The target was a DUF1059 domain-containing protein.

Target sequence: MKTMTCKQLGGTCDTEFHATSIEEMAELSKKHAMEMIKNGDEPHTKAMREMQELMHFPEGMNAWYENKRKTFDRLPHAEFK

Starting antibody Fv, numbered sequentially along each chain: VH: QVQLVQSGAEVKKPGSSVKVSCRASGGTFSLYVYSWVRQAPGQGLEWMGGIVPVFGTAHYAQKFQGRVTITADASTSTAYMELSSLRSEDTAVYYCARREPFFPLSIRSDSDSSEYWGQGTLVTVSS VL: AIRMTQSPSSVSASVGDRVTITCRASQSIIFFLAWYQQKPGKAPKLLIYSASRLESGVPSRFSGSGSGTDFTLTISSLQPEDFATYYCQQLSPIVWTFGPGTKVDIK

The two are predicted to dock like this:
Amino acid sequence: MKTMTCKQLGGTCDTEFHATSIEEMAELSKKHAMEMIKNGDEPHTKAMREMQELMHFPEGMNAWYENKRKTFDRLPHAEFK
Amino acid sequence: QVQLVQSGAEVKKPGSSVKVSCRASGGTFSLYVYSWVRQAPGQGLEWMGGIVPVFGTAHYAQKFQGRVTITADASTSTAYMELSSLRSEDTAVYYCARREPFFPLSIRSDSDSSEYWGQGTLVTVSS
Amino acid sequence: AIRMTQSPSSVSASVGDRVTITCRASQSIIFFLAWYQQKPGKAPKLLIYSASRLESGVPSRFSGSGSGTDFTLTISSLQPEDFATYYCQQLSPIVWTFGPGTKVDIK
Repeated sequence: MKTMTCKQLGGTCDTEFHATSIEEMAELSKKHAMEMIKNGDEPHTKAMREMQELMHFPEGMNAWYENKRKTFDRLPHAEFK
Repeated sequence: QVQLVQSGAEVKKPGSSVKVSCRASGGTFSLYVYSWVRQAPGQGLEWMGGIVPVFGTAHYAQKFQGRVTITADASTSTAYMELSSLRSEDTAVYYCARREPFFPLSIRSDSDSSEYWGQGTLVTVSS
Repeated sequence: AIRMTQSPSSVSASVGDRVTITCRASQSIIFFLAWYQQKPGKAPKLLIYSASRLESGVPSRFSGSGSGTDFTLTISSLQPEDFATYYCQQLSPIVWTFGPGTKVDIK
């Protein structure tokens, strides 16, 4: 079980996500970001817009993916959960 | 249930413009990607462009840059595609489609990640 | 802009046959690829996303595989309702690049 924050996944807050895979971590982060944007949170809207522009081309998507995978792989395992 | 309803078929002369609408029901209109895809008779699918209404910016396929304008009106939950300087080669069925913004590693959920397509709008360009 | 190609352009097969369709991207898209089915007069229907994940309600005879530049859609036992054209598509936040399509006809 590893822990990442919203900020570490490209967001703007300290909300923590706990997951055993980067795919699960990304899903938790997506759900959080979508809810914040739905509720009109301007910082998350801006962060998501900027992330979308970075991922406009395959190179940007690939770079984002590799960065987050490396970050996840370096994290220590938390006991239980 | 999400539904995308497009405006009706149109017959246009060369050199004119067409504006196709796509009204969304269900869900939060502004959060999703609305894409326009066309298909000429007997041909493949061709992406024209798309918009995420909450971000306010549209992106266009290079082929259509300068001739297509894609907009969204959140007050009516409607996306629009306008194609100008029409030619006979623009005769096609024009589809709108809605998808959740793509997150590269995310697993789609059953309820919120479904993709939806409109019924299509035939635009015929003839003299 | 990325280019997508598909092979074959068409295939004739019998009910019960295994059908394999390939898609190639001009540069790596890791696993960010979708497969669509389209029947005449209908909008495309999403079958598979992220190269191998089945969309809800899609029969298990459909499967996807591959990563990087080379991807495969497989129909393990072709059914009469599987007559259609199949398209691959690069998944990206906004840009939707489709392959040229593969038409599947019953012999």

All structures and binding outcomes described here were computed, and none was measured in an assay.

## Mutant 1

The starting design, the first parent, received heavy-chain T to I at position 28, heavy-chain I to V at position 107 and light-chain S to G at position 92. T28 had grazed target K38, and S92 target H56 and M61. I107 had packed against target E23 and made a backbone hydrogen bond to E27.

In the model, these replacements appeared to leave binding about the same, and the parent was kept. I28 packed against target K38, but V107 only brushed E27 and G92 only M61, so gains and losses may have cancelled.

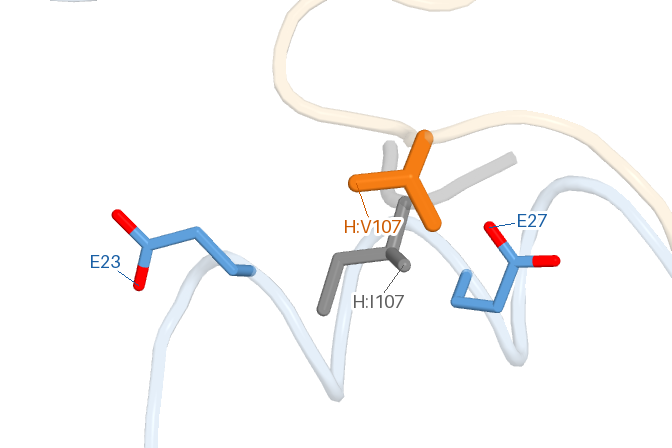
Heavy-chain I to V at position 107 near target E23 and E27, with the old side chain gray, the new one orange and target residues blue. Each close-up shows one of several predicted models, with close polar atoms joined by dashes; the text follows the consensus of the predictions, so the two can differ.

## Mutant 2

Light-chain P to V at position 93 altered a CDR-L3 residue resting on target Q52, M55 and M61.

This was likely an improvement, and the mutant became the parent. V93 packed against target M55 and formed a backbone-to-backbone hydrogen bond with it, while heavy-chain F102 moved from target M61 to M48, M51 and Q52. Valine supplies a backbone NH that proline lacks, although the repacking of F102 may have mattered more.

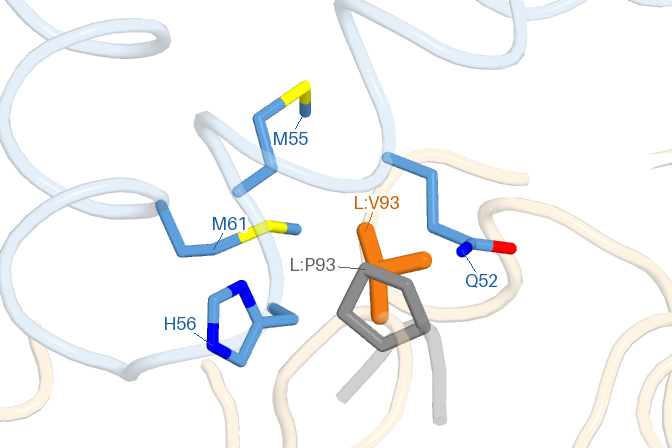
Light-chain P to V at position 93, with target Q52, M55, H56 and M61.

## Mutant 3

Two heavy-chain replacements followed: L to R at position 31 and P to V at position 104. L31 had touched target M34, I37 and K38, and P104 target M61.

The predicted effect on binding was an improvement, and both were carried forward. V104 retained target M61, while R31 kept M34 and K38 despite sharing the lysine's charge. Heavy-chain E100 gained packing against target K30 and M34, suggesting a better-seated CDR-H3, but neither replacement could be credited alone.

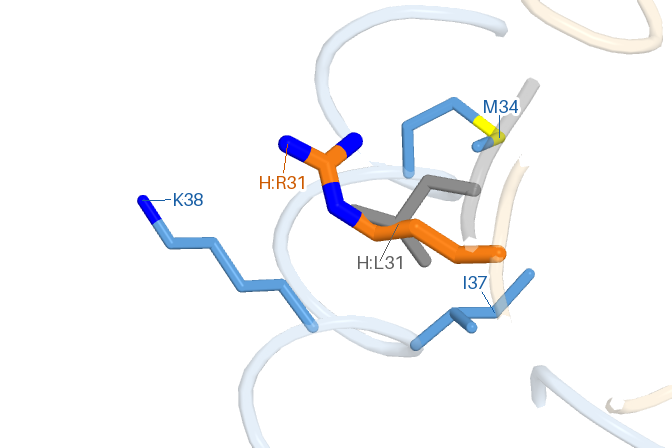
Heavy-chain L to R at position 31, with target M34, I37 and K38.

## Mutant 4

Heavy-chain L to Y at position 105 and I to N at position 107 accompanied light-chain I to Y at position 94. L105 had contacted target A26, M55 and W64; I107, target E23, E24 and E27; and I94, target Q52 and H56.

Binding probably deteriorated sharply, and the parent stayed. No reliable complex was predicted, perhaps because the tyrosines crowded sites suited to smaller aliphatic residues.

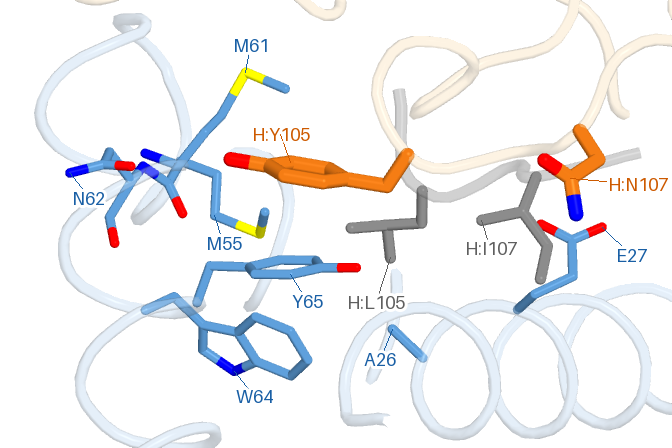
Heavy-chain L to Y at position 105 and I to N at position 107, with target A26, E27, M55 and W64.

## Mutant 5

Heavy-chain F to H at position 102 and S to M at position 106 joined light-chain S to N at position 28. F102 had lain against target K30, M48, M51, Q52 and M55. S106 had hydrogen-bonded to target K30, and the S28 backbone to target N62.

In the model, the mutant appeared to bind far worse and was discarded. Its placement was uncertain, though histidine plausibly suited the methionine-rich patch poorly, and methionine lacked serine's hydroxyl.

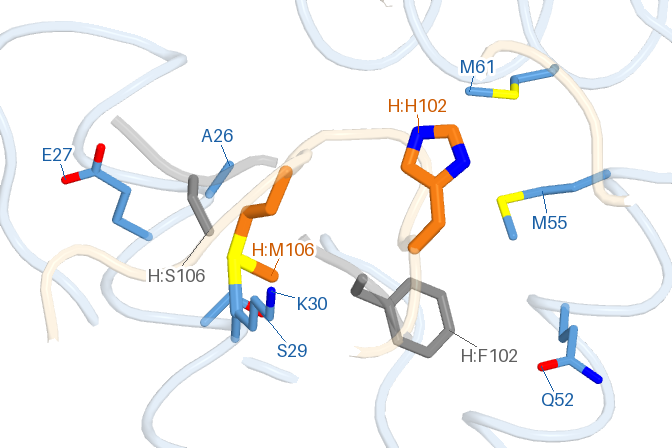
Heavy-chain F to H at position 102 and S to M at position 106, with target K30, Q52 and M55.

## Mutant 6

Heavy-chain F to L at position 102, on the methionine patch, was paired with light-chain I to V at position 94, beside target Q52 and H56.

The pair was likely a major setback and was dropped. V94 preserved its contacts, whereas L102 lost target M51 and Q52, pointing to the missing ring as the cause.

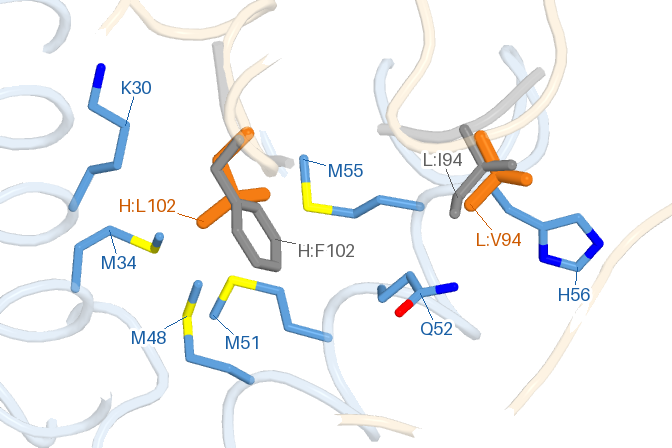
Heavy-chain F to L at position 102 and light-chain I to V at position 94, with target M48, M51, Q52 and H56.

## Mutant 7

Heavy-chain F to L at position 102 was then made alone, again at the methionine patch.

The computed effect, judged against the parent, was a large reduction in binding, so F102 remained. Leucine reached only target K30 and M48. Hydrophobicity alone seemed insufficient where a broad aromatic face had lain against several flexible methionines.

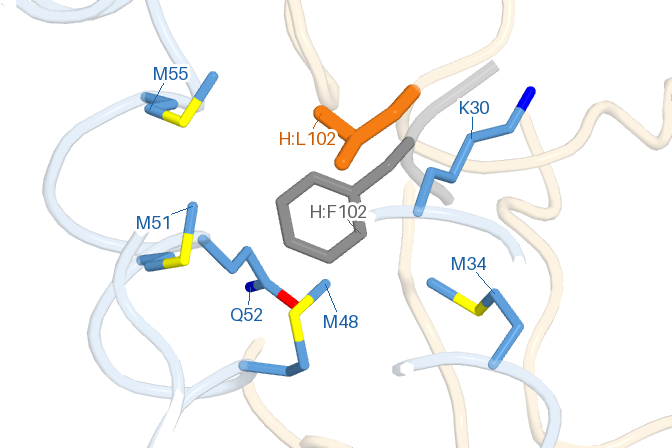
Heavy-chain F to L at position 102, with target K30, M48, M51 and M55.

## Mutant 8

Heavy-chain F to V at position 102 came with light-chain I to T at position 30 and S to E at position 92. F102 had covered the methionine patch, and I30 had touched target N62, Y65 and E66. S92 had packed against target F57 and hydrogen-bonded to the H56 backbone.

Binding probably deteriorated greatly, and the parent was retained. The model found no dependable arrangement; losing the F102 ring could have sufficed, leaving the light-chain replacements unresolved.

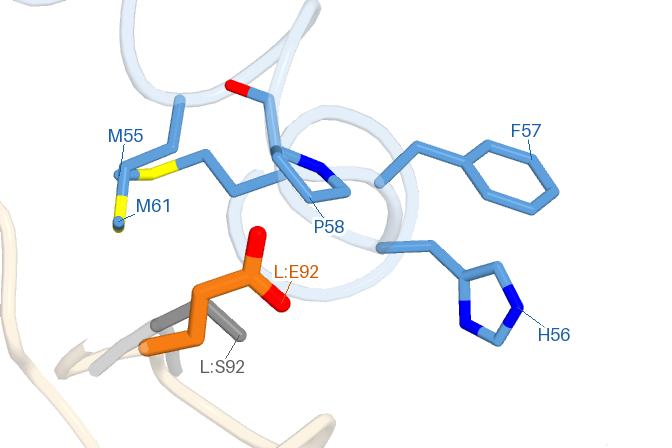
Light-chain S to E at position 92, with target H56, F57 and P58.

## Mutant 9

The same sites received heavy-chain F to N at position 102, light-chain I to A at position 30 and light-chain S to V at position 92. The old residues had faced the target's methionine patch, Y65 and H56, respectively.

These replacements appeared to leave modelled binding much weaker and were rejected. No convincing pose emerged, consistent with reduced nonpolar surface and the loss of serine's hydrogen bond.

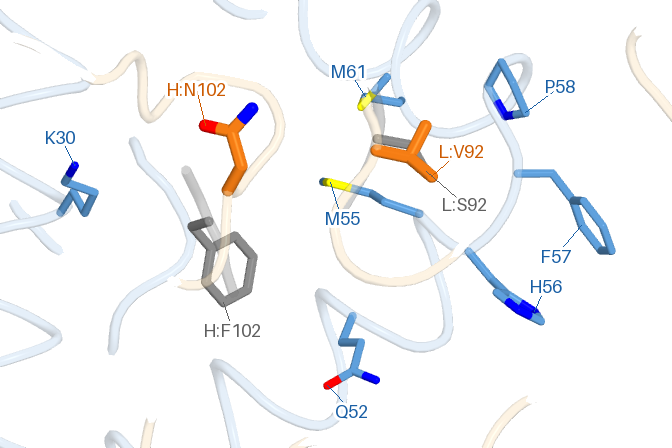
Light-chain S to V at position 92 and heavy-chain F to N at position 102, with target K30, M55, H56 and F57.

## Mutant 10

Heavy-chain CDR-H2 received F to H at position 55 and T to N at position 57. F55 had spanned target I37, T45, M48, R49 and Q52, while T57 had skimmed Q52 and E53.

This was likely a severe setback, and the parent stood. H55 hydrogen-bonded to target Q52 but lost I37, T45 and M48, and N57 only grazed E53. The polar bond apparently could not repay the lost packing.

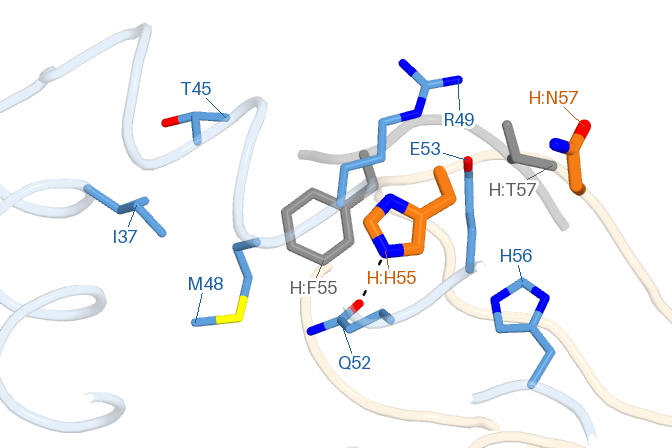
Heavy-chain F to H at position 55 and T to N at position 57, with target I37, M48, Q52 and E53.

## Mutant 11

The light chain received F to Y at position 31, S to N at position 92 and V to P at position 95. F31 had rested on target Y65. S92 and V95 had both touched target F57 and hydrogen-bonded to the H56 backbone.

The predicted effect was a steep reduction in binding, and none was kept. The complex could not be modelled confidently. Proline cannot donate a backbone hydrogen bond, which may have contributed.

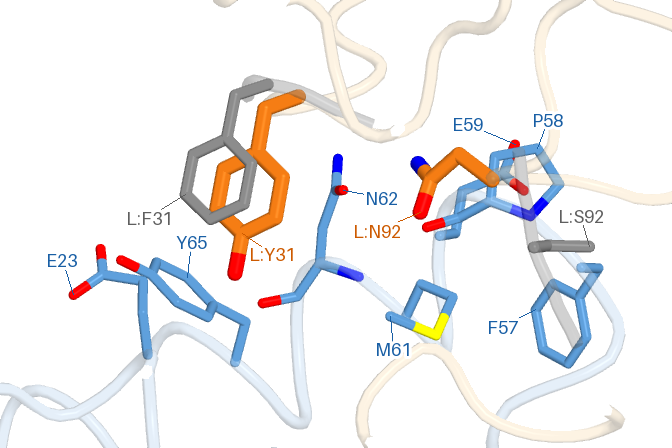
Light-chain S to N at position 92 and F to Y at position 31, laid onto the parent's pose, with target F57, P58 and Y65.

## Mutant 12

Heavy-chain H to Y at position 59 accompanied light-chain S to V at position 92 and V to Q at position 95. All the old residues had contacted target H56, and H59 had also touched Q52 and hydrogen-bonded to E53.

Binding probably deteriorated substantially, and the mutant was set aside. The pose shifted: Y59 merely brushed target Q52, V92 met M61, and Q95 held no stable contact. Losing the hydrogen bonds around target H56 may have loosened the complex.

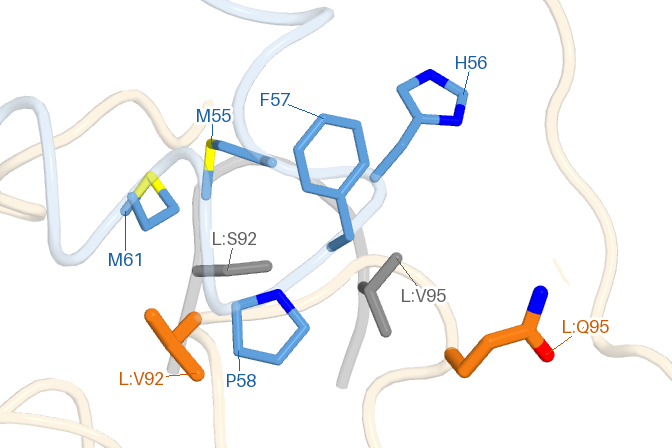
Light-chain S to V at position 92 and V to Q at position 95, with target H56, F57 and M61.

## Mutant 13

The heavy chain received V to F at position 52 and I to S at position 107. V52 had scarcely reached target Q52, while I107 had lain along target E23, E24 and E27.

In the model, the pair appeared to weaken binding greatly and was not adopted. F52 packed against target Q52, but S107 only grazed E27, and heavy-chain H59 lost its bond to target E53. Both crowding in CDR-H2 and lost CDR-H3 packing were plausible causes.

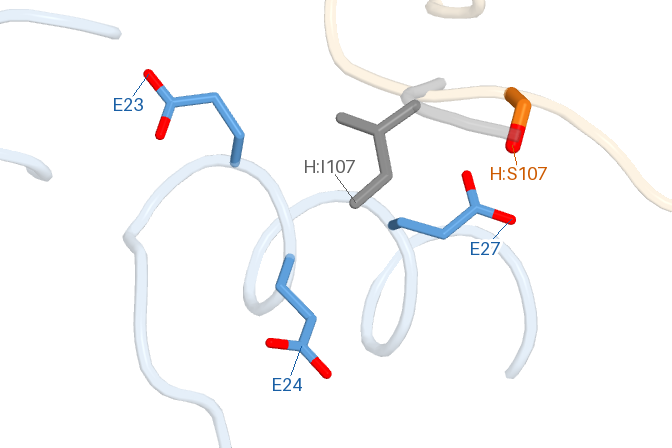
Heavy-chain I to S at position 107, with target E23, E24 and E27.

## Mutant 14

Heavy-chain R to F at position 108 was combined with light-chain F to K at position 31. R108 had formed a salt bridge and backbone hydrogen bond with target E27, and F31 had touched target Y65.

This was likely a large setback, so the parent remained. F108 lay against target E23 and Y65 instead, and light-chain K31 found no lasting partner. Heavy-chain D110 also lost its salt bridge to target K31, suggesting that disrupted charge pairing was costly.

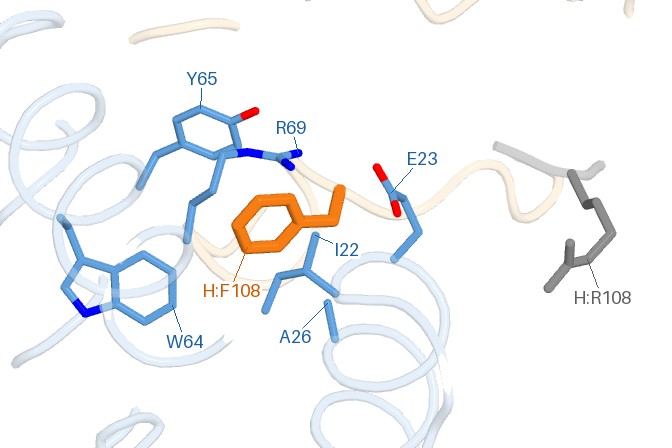
Heavy-chain R to F at position 108, with the parent laid onto the new pose, near target E23, W64 and Y65.

## Mutant 15

Heavy-chain F to L at position 55 and S to I at position 106 joined light-chain F to L at position 32. F55 had covered the target surface around M48, S106 had bonded to target K30, and F32 had packed against target M61 and Y65.

The computed effect was a large reduction in binding, and all were discarded. No trustworthy pose was obtained, possibly because aromatic packing and a hydrogen bond were removed together.

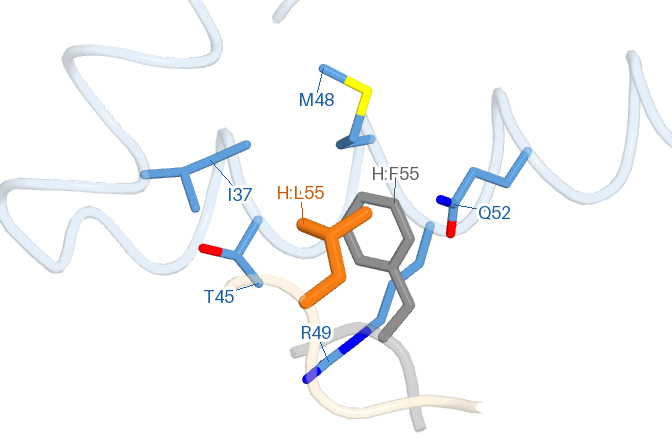
Heavy-chain F to L at position 55, with target I37, T45, M48, R49 and Q52.

## Mutant 16

Light-chain F to V at position 32 changed only the residue lying against target M61 and Y65.

Binding probably deteriorated, and F32 was kept. Valine made no persistent contact, presumably being too short to reach either residue.

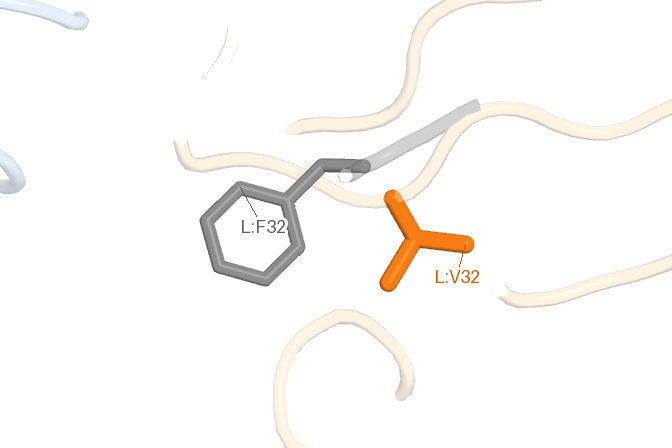
Light-chain F to V at position 32, with the parent laid onto the new pose and no target residue near enough to draw.

## Mutant 17

Heavy-chain V to T at position 52 came with light-chain F to K at position 31 and V to P at position 93. V52 had grazed target Q52, and F31 had touched target Y65. V93 had packed against target Q52 and M55, bonding to the M55 backbone.

In the model, these replacements appeared to improve binding, and the mutant became the parent. T52 hydrogen-bonded to target Q52, and light-chain K31 formed a salt bridge with target E23, absent in mutant 14. These polar contacts may have outweighed the backbone bond lost on restoring P93, although their contributions were not separated.

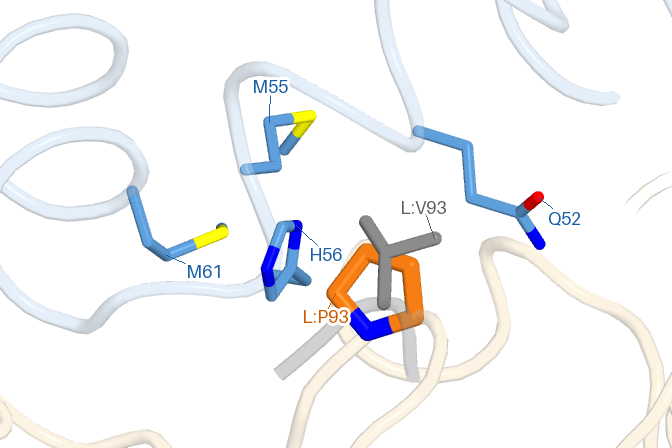
Light-chain V to P at position 93, with target Q52, M55, H56 and M61.

## Mutant 18

Heavy-chain R to F at position 31 replaced a residue touching target M34 and the like-charged K38.

This was likely neutral, and R31 stayed. F31 packed against target I37 and K38 but gave up M34, so any relief of repulsion may have been offset by lost packing.

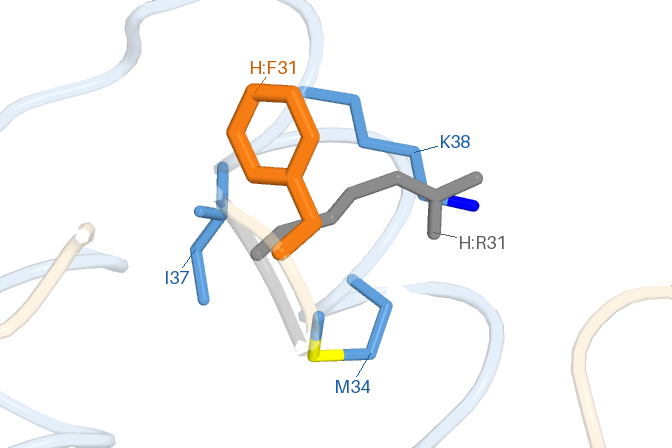
Heavy-chain R to F at position 31, with target M34, I37 and K38.

## What the predictions favored

Mutant 17 was the best design overall, with a confidently modelled interface and far better predicted binding than the start. It carried heavy-chain R31, T52 and V104 and light-chain K31.

Final sequence: VH: QVQLVQSGAEVKKPGSSVKVSCRASGGTFSRYVYSWVRQAPGQGLEWMGGITPVFGTAHYAQKFQGRVTITADASTSTAYMELSSLRSEDTAVYYCARREPFFVLSIRSDSDSSEYWGQGTLVTVSS VL: AIRMTQSPSSVSASVGDRVTITCRASQSIIKFLAWYQQKPGKAPKLLIYSASRLESGVPSRFSGSGSGTDFTLTISSLQPEDFATYYCQQLSPIVWTFGPGTKVDIK

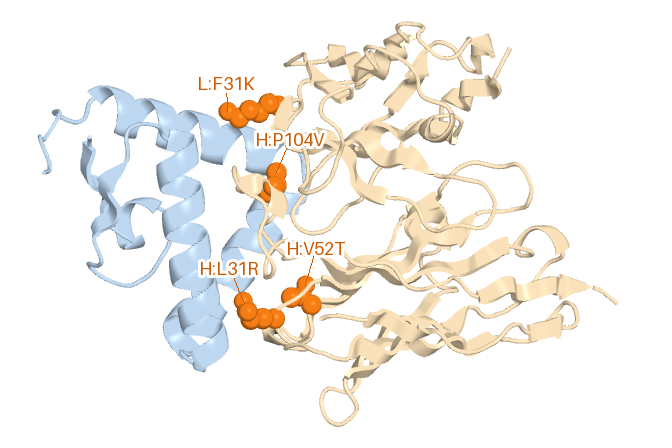
The final complex, with the target pale blue, the binder pale orange and side chains differing from the start as orange spheres.

The predictions favored aromatic rings on the target's nonpolar helical surfaces: heavy-chain F102 against M48, M51 and M55, and light-chain F32 against M61 and Y65. Single replacements supported both. Combined replacements suggested the same for heavy-chain F55, near target I37 and M48, and a preference for aliphatic heavy-chain L105 and I107, against target W64 and E23, respectively.

Around this core, the favored design paired charges: heavy-chain E100, R108 and D110 with target K30, E27 and K31, and light-chain K31 with target E23. Heavy-chain T52, H59 and S106 supplied hydrogen bonds to target Q52, E53 and K30. Heavy-chain position 31 was comparatively tolerant, and light-chain position 93 accepted proline or valine. The changes to avoid were shrinking the core phenylalanines or making them polar and, less certainly, removing heavy-chain R108 or disturbing light-chain S92 and V95 together beside target H56.